# Mutating a minibinder against D-psicose/D-tagatose/L-ribulose 3-epimerase

The target was D-psicose/D-tagatose/L-ribulose 3-epimerase.

Target sequence: MNPLGIHAGVWVGGWSPEETRLAVSRTAEAGYDLIELTATDPSGIDTKLVRDLLDEHGLTASASLGLTFDADVNNEDTAVVRRGRAKLGTALELVARIGSTHLVGALYSALGKYSAPATKKARANSVAAIRELAGQAADSGVTLGLEIVNRYESNLLNTTRQALEFLDEVDAPNVLIHLDTYHMNIEEGDFARPVREAADRLGYVHVGESHRGYPGSGTIDFATFFRALVDAGYEGPVTFESFSSAVVDPALSSTLAVWRDLWDDNEDLAHHAHRYITDGLHAARWR

Starting binder sequence: GAEGAREKIMKQLRIIDRMPREQPLSRQELRFLLKYLEKLRRRAPKGDREIRRAIDRLERRLRRALRRRRARRRRRRRRRRRR

Co-folded model of the target and the binder:
């Protein structure tokens, strides 16, 4: 069975000691194996407390990050690129301190709506930054997952084909594909082909419903997606991701355009998602 | 150049060598890295003994790890069937 994860934003909007204990304990109580932390501002995270709680509950962690336009490796301005590289390095340091095996997300660009297609120079700068990051990540045994996101959240990697071309240029053994069903619903023609195209280069998965609410209450063809994961032999994390403006940090809410409360009971949501993913993967295996 | 290609391969081999040992790699990850080593072997100069030995050492390590993961999975299935 794949490690089942949950994004910490289901539980908390910040990382006070009380919030940290709540997020980790609720993750364990709901039966998940992994908690995904947001690495955008790691200075607010007490890494010793996180590590101690992960050990106590038998959990592992991943971390996710999207860059900002002022610190963006997908840029022609060398000062902007340097700030982006620094942000990636700081996020990787967090990952190493908490013993995480994965750093994922829009590591290759700002997470947001670009006003134009990427230039060749900006794209080349992003490739170089990710290649360097891959070497640094190896010191801590970390896999990098490059998240394929919709056209409104990046101008570089919107499809699996684009990501594979990017990975070929990076050419590092610890840089893999990160698929997200919410984004696939916008950019891909079905939920099976992208998984087959990624094949053994698939390193991380987000499960999100079409509206980012309860899995199964929207339009995502999860049965097809889960069958494709099993058929590809994917054994990595499958992480539930959902956001509500009642819980998520306001800066992240603004970035992701989370403008409403998608749910009122995050424990019910987390338990539902765990059962939904577990049962879906089980059914796909016995089909 | 040839020196540049050698340096790139050595960096890639170091990445594989440093992958975590506290959390064992999955069967999928092990298979991917073995395929990646095959790619590097094709790129390596045929007379470069240092690179070829490094590839061979890593390949043996990864294959041993893969065998251990498969054996553990088979023992678990045998115990379930005997219940």
């Amino acid at each position: 069975m794949n490690p089942l994860g949950i994004h910490a934003g289901v539980w908390v909007g910040g990382w006070s000691p009380e919030e940290t204990r709540l997020a980790v304990s609720r993750t364990a109580e709901a039966g998940y194996d992994l908690i995904e932390l947001t690495a955008t501002d790691p200075s607010g995270i007490d890494t010793k407390l996180v590590r101690d709680l992960l050990d106590e509950h038998g959990l592992t962690a991943s971390a996710s990050l999207g860059l900002t336009f002022d610190a963006d490796v997908n840029n022609e301005d060398t000062a902007v690129v340097r700030r982006g590289r620094a942000k990636l390095g700081t996020a990787l340091e967090l990952v190493a301190r908490i013993g995480s095996t994965h750093l994922v997300g829009a590591l290759y660009s700002a997470l947001g709506k670009y006003s134009a297609p990427a230039t060749k120079k900006a794209r080349a700068n992003s490739v170089a930054a990710i290649r360097e990051l891959a070497g640094q990540a190896a010191d801590s045994g970390v896999t990098l997952g490059l998240e394929i996101v919709n056209r409104y959240e990046s101008n570089l990697l919107n499809t699996t084909r684009q990501a594979l071309e990017f990975l070929d240029e990076v050419d590092a053994p610890n840089v893999l594909i990160h698929l997200d069903t919410y984004h696939m619903n916008i950019e891909e023609g079905d939920f099976a082909r992208p998984v087959r195209e990624a094949a053994d280069r698939l390193g991380y998965v987000h499960v999100g419903e079409s509206h980012r609410g309860y899995p199964g209450s929207g339009t995502i063809d999860f049965a097809t997606f889960f069958r494709a994961l099993v058929d590809a032999g994917y054994e990595g994390p499958v992480t539930f991701e959902s956001f509500s403006s009642a819980v998520v940090d306001p800066a992240l809410s603004s970035t992701l355009a989370v403008w409403r409360d998608l749910w009122d009971d995050n424990e019910d949501l987390a338990h539902h998602a765990h059962r939904y993913i577990t049962d879906g993967l089980h059914a796909a295996r016995w089909r | 150049g040839a020196e540049g290609a050698r340096e790139k391969i050595m960096k890639q081999l170091r990445i594989i060598d440093r992958m975590p040992r506290e959390q064992p790699l999955s069967r999928q990850e092990l298979r991917f890295l073995l395929k990646y080593l095959e790619k590097l072997r094709r790129r390596a100069p045929k007379g470069d003994r240092e690179i070829r030995r490094a590839i061979d050492r890593l390949e043996r390590r990864l294959r041993r790890a893969l065998r251990r993961r498969r054996a553990r999975r088979r023992r678990r299935r045998r115990r379930r069937r005997r219940r």

All structures and binding outcomes here were computed, and none was measured.

## Trial 1: Q12D

Binder Q12, in helix 1, hydrogen-bonded to the backbone and side chain of target D171 and lay against P173. Predicted affinity with Q12D fell far below the baseline, the best design so far. No reliable binding pose emerged, plausibly because the new carboxylate repelled D171 and could not donate hydrogen bonds.

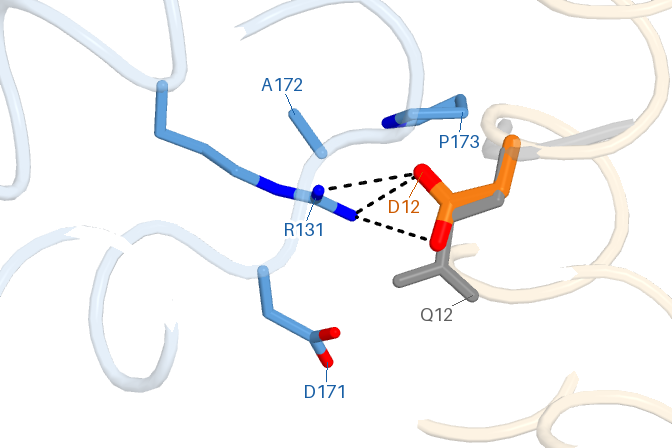
Q12D near target D171 and P173, with the old side chain gray, the new one orange and target residues blue. Throughout, dashed lines are the polar contacts of just the one model drawn; the text follows the consensus of the predictions, so the two can differ.

## Trial 2: Q28F

Binder Q28, in helix 2, hydrogen-bonded to the target backbone at D200, L202 and E235. For predicted binding, Q28F was highly detrimental. The variant could not be placed with confidence; a bulky ring without polar groups probably suited this exposed backbone poorly.

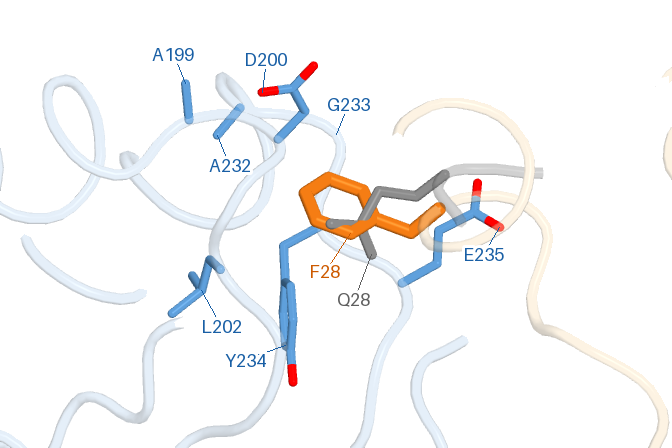
Q28F beside target D200, L202, Y234 and E235.

## Trial 3: I15V and Q23E

Binder I15 rested against target G135, A138, P173 and N174, while Q23, in the binder's loop, touched target T101. The I15V/Q23E variant's computed affinity was far lower than the baseline's. Its pose was uncertain, and the effects of a shorter side chain and an added charge could not be separated.

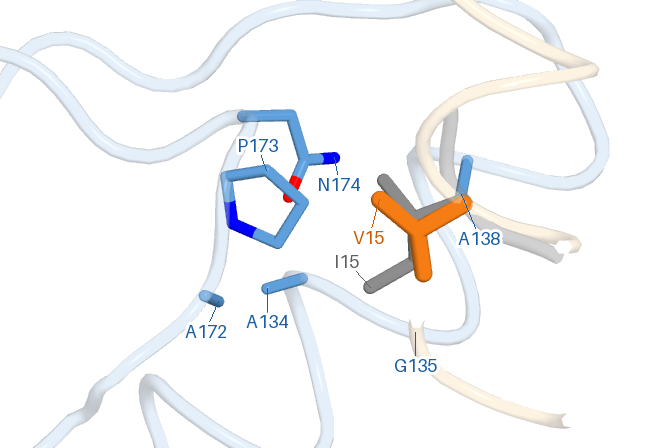
I15V near target G135, A138, P173 and N174.

## Trial 4: Q28A

Q28A trimmed the binder glutamine that hydrogen-bonded to target backbone and leaned on Y234 and E235. According to the prediction, the variant bound far worse than the baseline. Again no dependable pose appeared. Since small and large nonpolar replacements both failed, the missing amide was the likely cause.

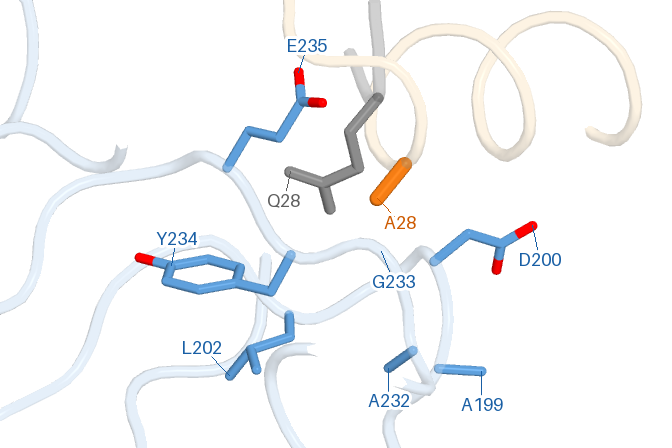
Q28A beside target D200, L202, Y234 and E235.

## Trial 5: F32H

Binder F32, in helix 2, sat among target P173, L176, D200 and R201. With F32H, modelled affinity rose, and this variant became the baseline. Histidine kept those neighbors and added a hydrogen bond to the P173 backbone, while binder R31 gained a salt bridge to target D200. A ring able to donate a hydrogen bond apparently suited this partly polar patch.

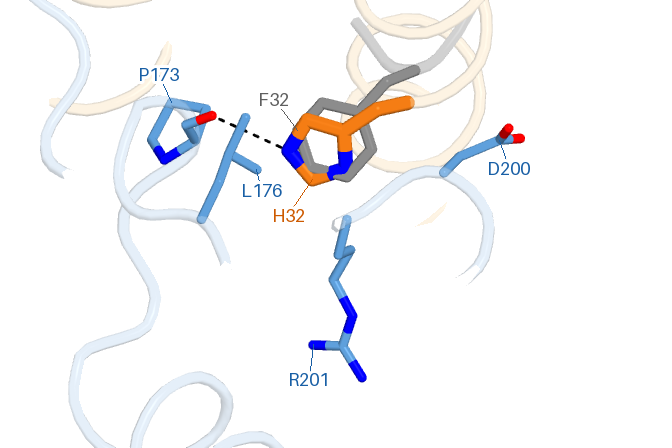
F32H among target P173, L176, D200 and R201.

## Trial 6: Q28N and R73Q

Binder Q28 now hydrogen-bonded to the target backbone at D200 and L202, and binder R73, in helix 3, only grazed target E235. Once Q28N and R73Q were made, the binder was expected to grip more tightly, so both joined the baseline.

N28 bonded to the backbone of target L202 and E235 and contacted Y234, whereas Q73 remained peripheral. The shorter amide may have fitted better, although neither mutation was tested alone.

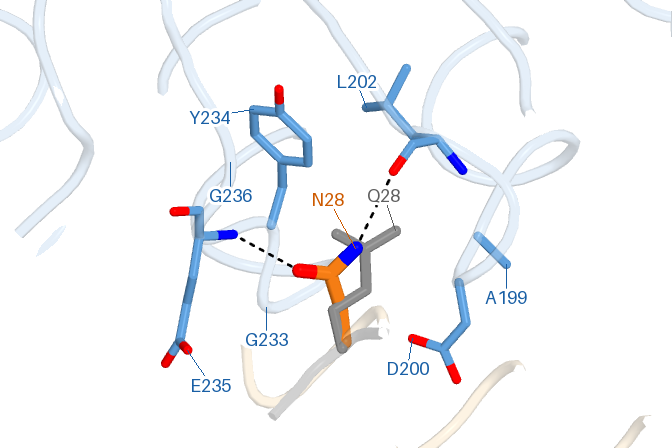
Q28N beside target L202, Y234, E235 and G236.

## Trial 7: L33G and K35Q

In binder helix 2, L33 touched target P173 and K35 formed a salt bridge with target D200. Predicted affinity with L33G and K35Q declined from the baseline. G33 made no lasting contact, and Q35 held D200 through a hydrogen bond instead. Lost packing, lost charge pairing or glycine's tendency to loosen helices could each have contributed.

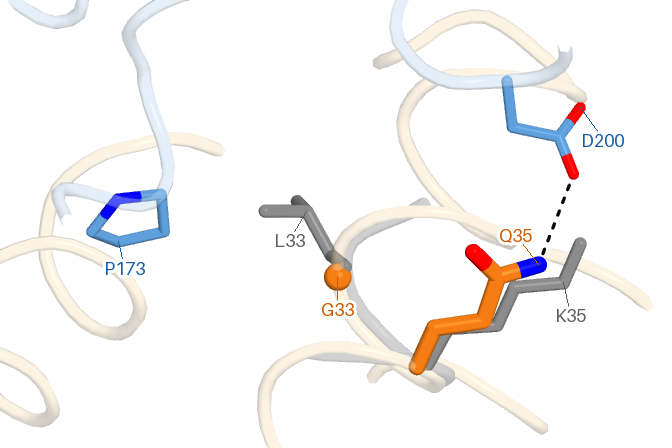
L33G and K35Q near target P173 and D200.

## Trial 8: G4A and N28A

Binder G4 had no stable target contact, while N28 bonded to the backbone of target L202 and E235. As far as computed binding went, G4A with N28A was detrimental. A4 still had no partner, A28 merely brushed E235, and binder R31 lost its salt bridge to target D200. Despite the second mutation, this echoed trial 4 in suggesting that position 28 needed an amide.

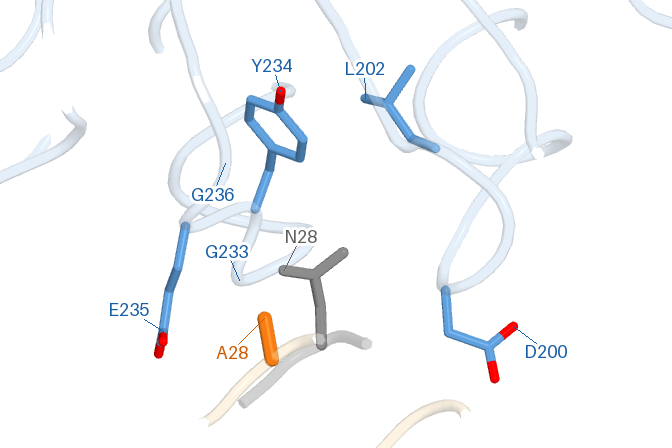
N28A beside target L202, Y234 and E235.

## Trial 9: I15L and E22Q

Binder I15 contacted target G135, A138, P173 and N174; binder E22 had no consistent partner. The I15L/E22Q variant's modelled affinity was lower than the baseline's. L15 retained only A138 and P173, and Q22 stayed unengaged. Leucine's different branching may have fitted less well, but the charge removed at position 22 could also have mattered.

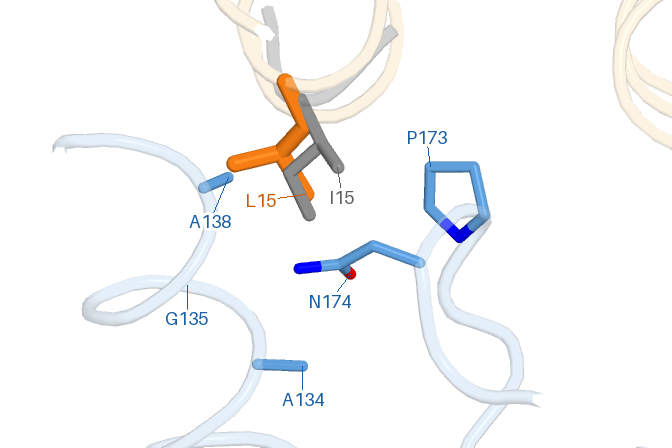
I15L near target G135, A138, P173 and N174.

## Trial 10: I15D and Y36F

Binder I15 still lay across the target patch around A138 and P173. Binder Y36 hydrogen-bonded to the backbone and side chain of target D171 and touched A172 and P173. The prediction had I15D/Y36F binding better than the baseline, and both mutations were carried forward.

D15 touched only A138, while F36 lay against D171, A172 and P173 without hydrogen bonds. These local losses did not explain the improvement. However, binder R18 gained a bond to the target D139 backbone, and binder M19 reached target A138 and V142, so helix 1 may have settled more favorably. Neither mutation could be credited alone.

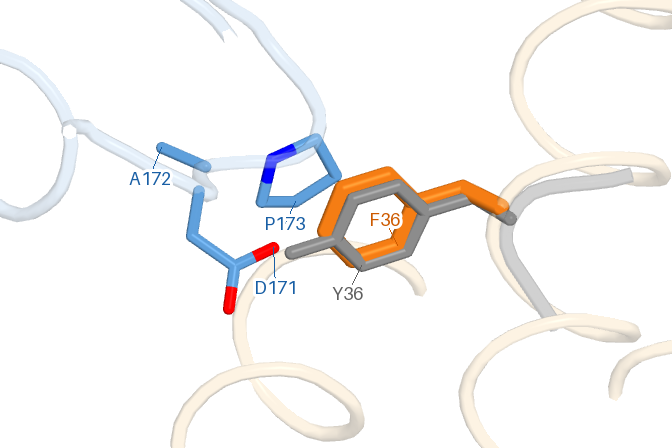
Y36F beside target D171, A172 and P173.

## Trial 11: E22P and S26T

In the new baseline, binder E22 lay along target D139, S140 and G141, and binder S26 touched target E235. When E22P and S26T were introduced, predicted affinity fell. P22 contacted target T101 instead, T26 stayed against E235, and binder R18 lost its bond to the D139 backbone. Proline may have disturbed the end of helix 1, though its effect was not isolated.

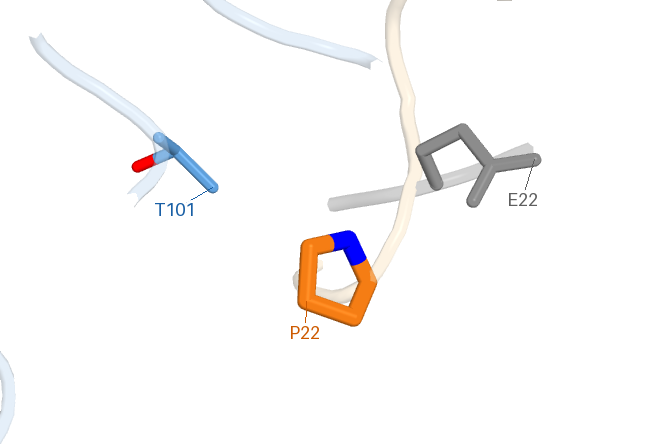
E22P near target T101, with the old binder laid onto the new pose.

## Trial 12: R18K and E29T

Binder R18 held target D139 through packing, a salt bridge and a backbone hydrogen bond, while binder E29 hydrogen-bonded to target H102. After R18K and E29T, the binder was expected to grip more loosely than the baseline. K18 kept only the salt bridge, T29 lost the H102 bond, and binder M19 shed much of its packing. Either shortened side chain might have been responsible.

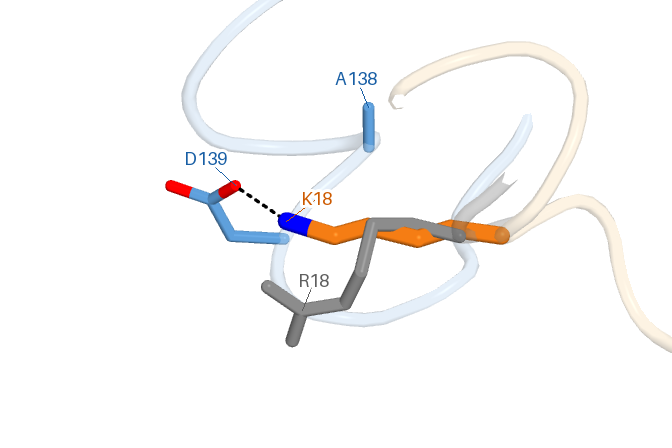
R18K near target A138 and D139.

## Trial 13: R14F

Binder R14, in helix 1, formed a salt bridge with target D139. Computed affinity with R14F showed a large decline from the baseline. F14 scarcely reached D139, and binder D15 now lay close to that like charge. Arginine had probably both attracted the target's aspartate and offset the binder's own.

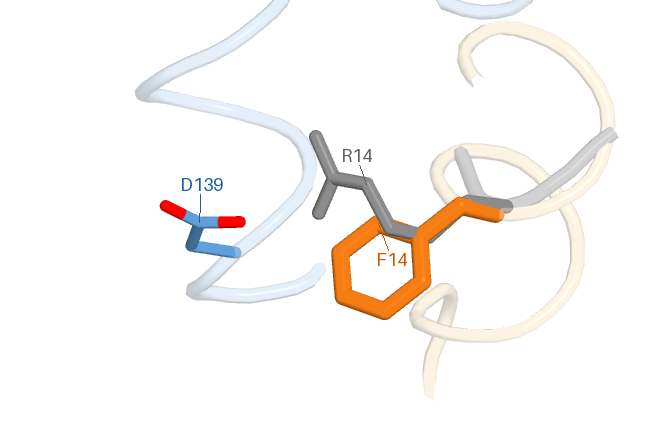
R14F near target D139.

## Trial 14: Q12M and E22D

Binder Q12 hydrogen-bonded to target D171, and binder E22 rested along target D139 to G141. In the modelling, Q12M with E22D was strongly detrimental to binding. M12 touched D171 without hydrogen bonding, and D22 had no steady partner. Binder Q23 also lost its bonds to the backbone of target S100 and S140. Losses at either site could have explained the drop.

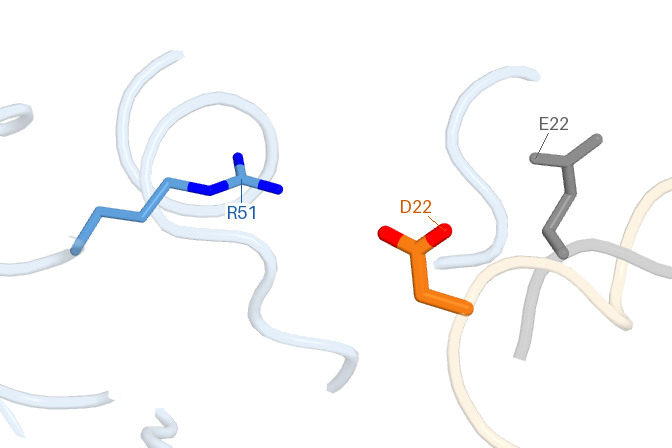
E22D and target R51, with the old binder laid onto the new pose.

## Trial 15: I16V and F36K

Binder I16 and F36 both pressed against target P173, with F36 also covering D171 and A172. Compared with the baseline, the I16V/F36K variant's predicted affinity was much lower. No trustworthy pose remained to inspect, but the pair plausibly removed too much nonpolar surface around P173.

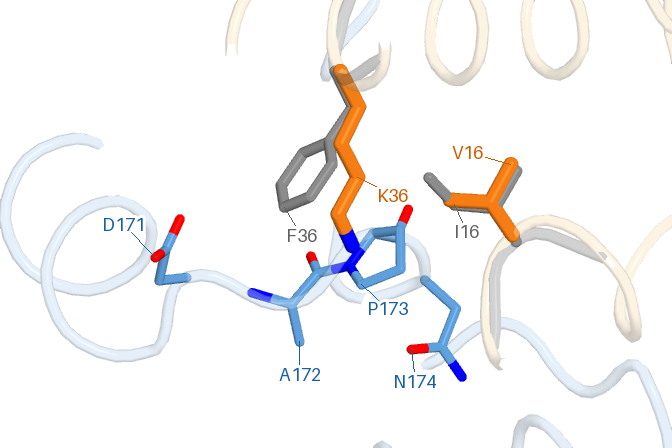
I16V and F36K near target D171, A172 and P173, with the variant laid onto the earlier design's pose.

## Trial 16: Q12K and R18K

Binder Q12 and R18 engaged target D171 and D139, respectively, at both backbone and side chain. According to the prediction, Q12K/R18K bound worse than the baseline.

Both lysines formed salt bridges, and K12 kept its backbone bond, but K18 did not. Binder K8 also lost its salt bridge to D171. Another positive charge there may only have displaced an existing partner. Both variants containing R18K declined, which hinted at a preference for arginine without isolating it.

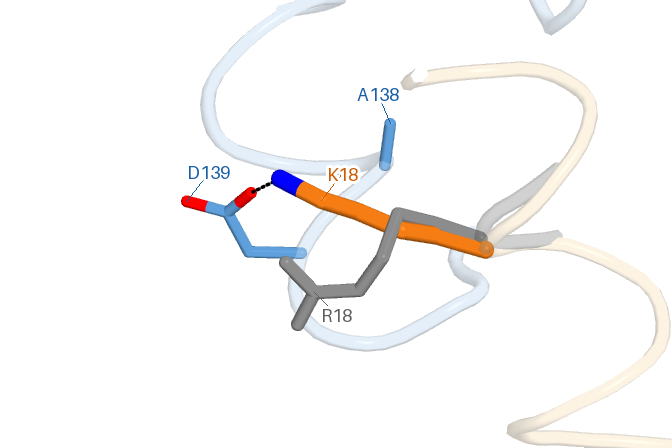
R18K beside target A138 and D139.

## The final design

The best design came from trial 10 and carried I15D, Q28N, F32H, Y36F and R73Q. It was predicted to bind far better than the starting design, with a confidently modelled interface.

Final binder sequence: GAEGAREKIMKQLRDIDRMPREQPLSRNELRHLLKFLEKLRRRAPKGDREIRRAIDRLERRLRRALRRRRARQRRRRRRRRRR

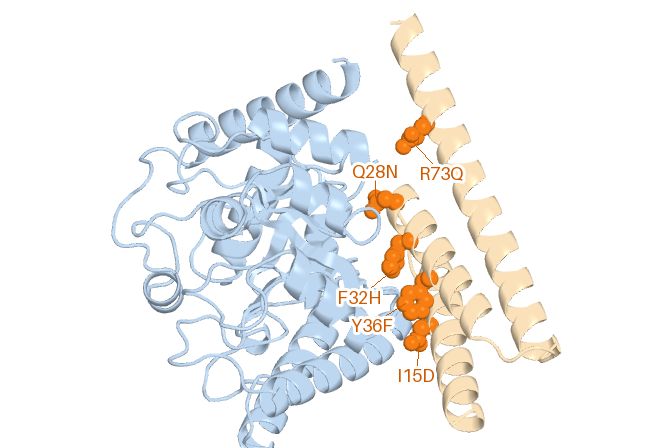
The final complex, with the target pale blue, the binder pale orange and side chains that differ from the start as orange spheres.

## What this target wanted from a binder

The predictions favored hydrogen bonds to exposed target backbone. These came from binder glutamine at position 12 beside target D171, an amide at 28 (asparagine in the best design) beside target L202 and E235, and histidine at 32 beside target P173. The best design also surrounded that proline with nonpolar I16, L33 and F36, and laid M19 against target A138 and V142.

Positive side chains were favored opposite the target's acids: binder R14 and R18 faced D139; K8, K39 and R43 faced D171; R31 and K35 faced D200; and R27 faced E235. Of these, only R14 was tested alone.

The clearest predicted penalties came from aspartate at binder position 12, phenylalanine at 14 and nonpolar residues at 28. Paired mutations argued more tentatively against replacing binder R18 or E22, or thinning the nonpolar cover around target P173.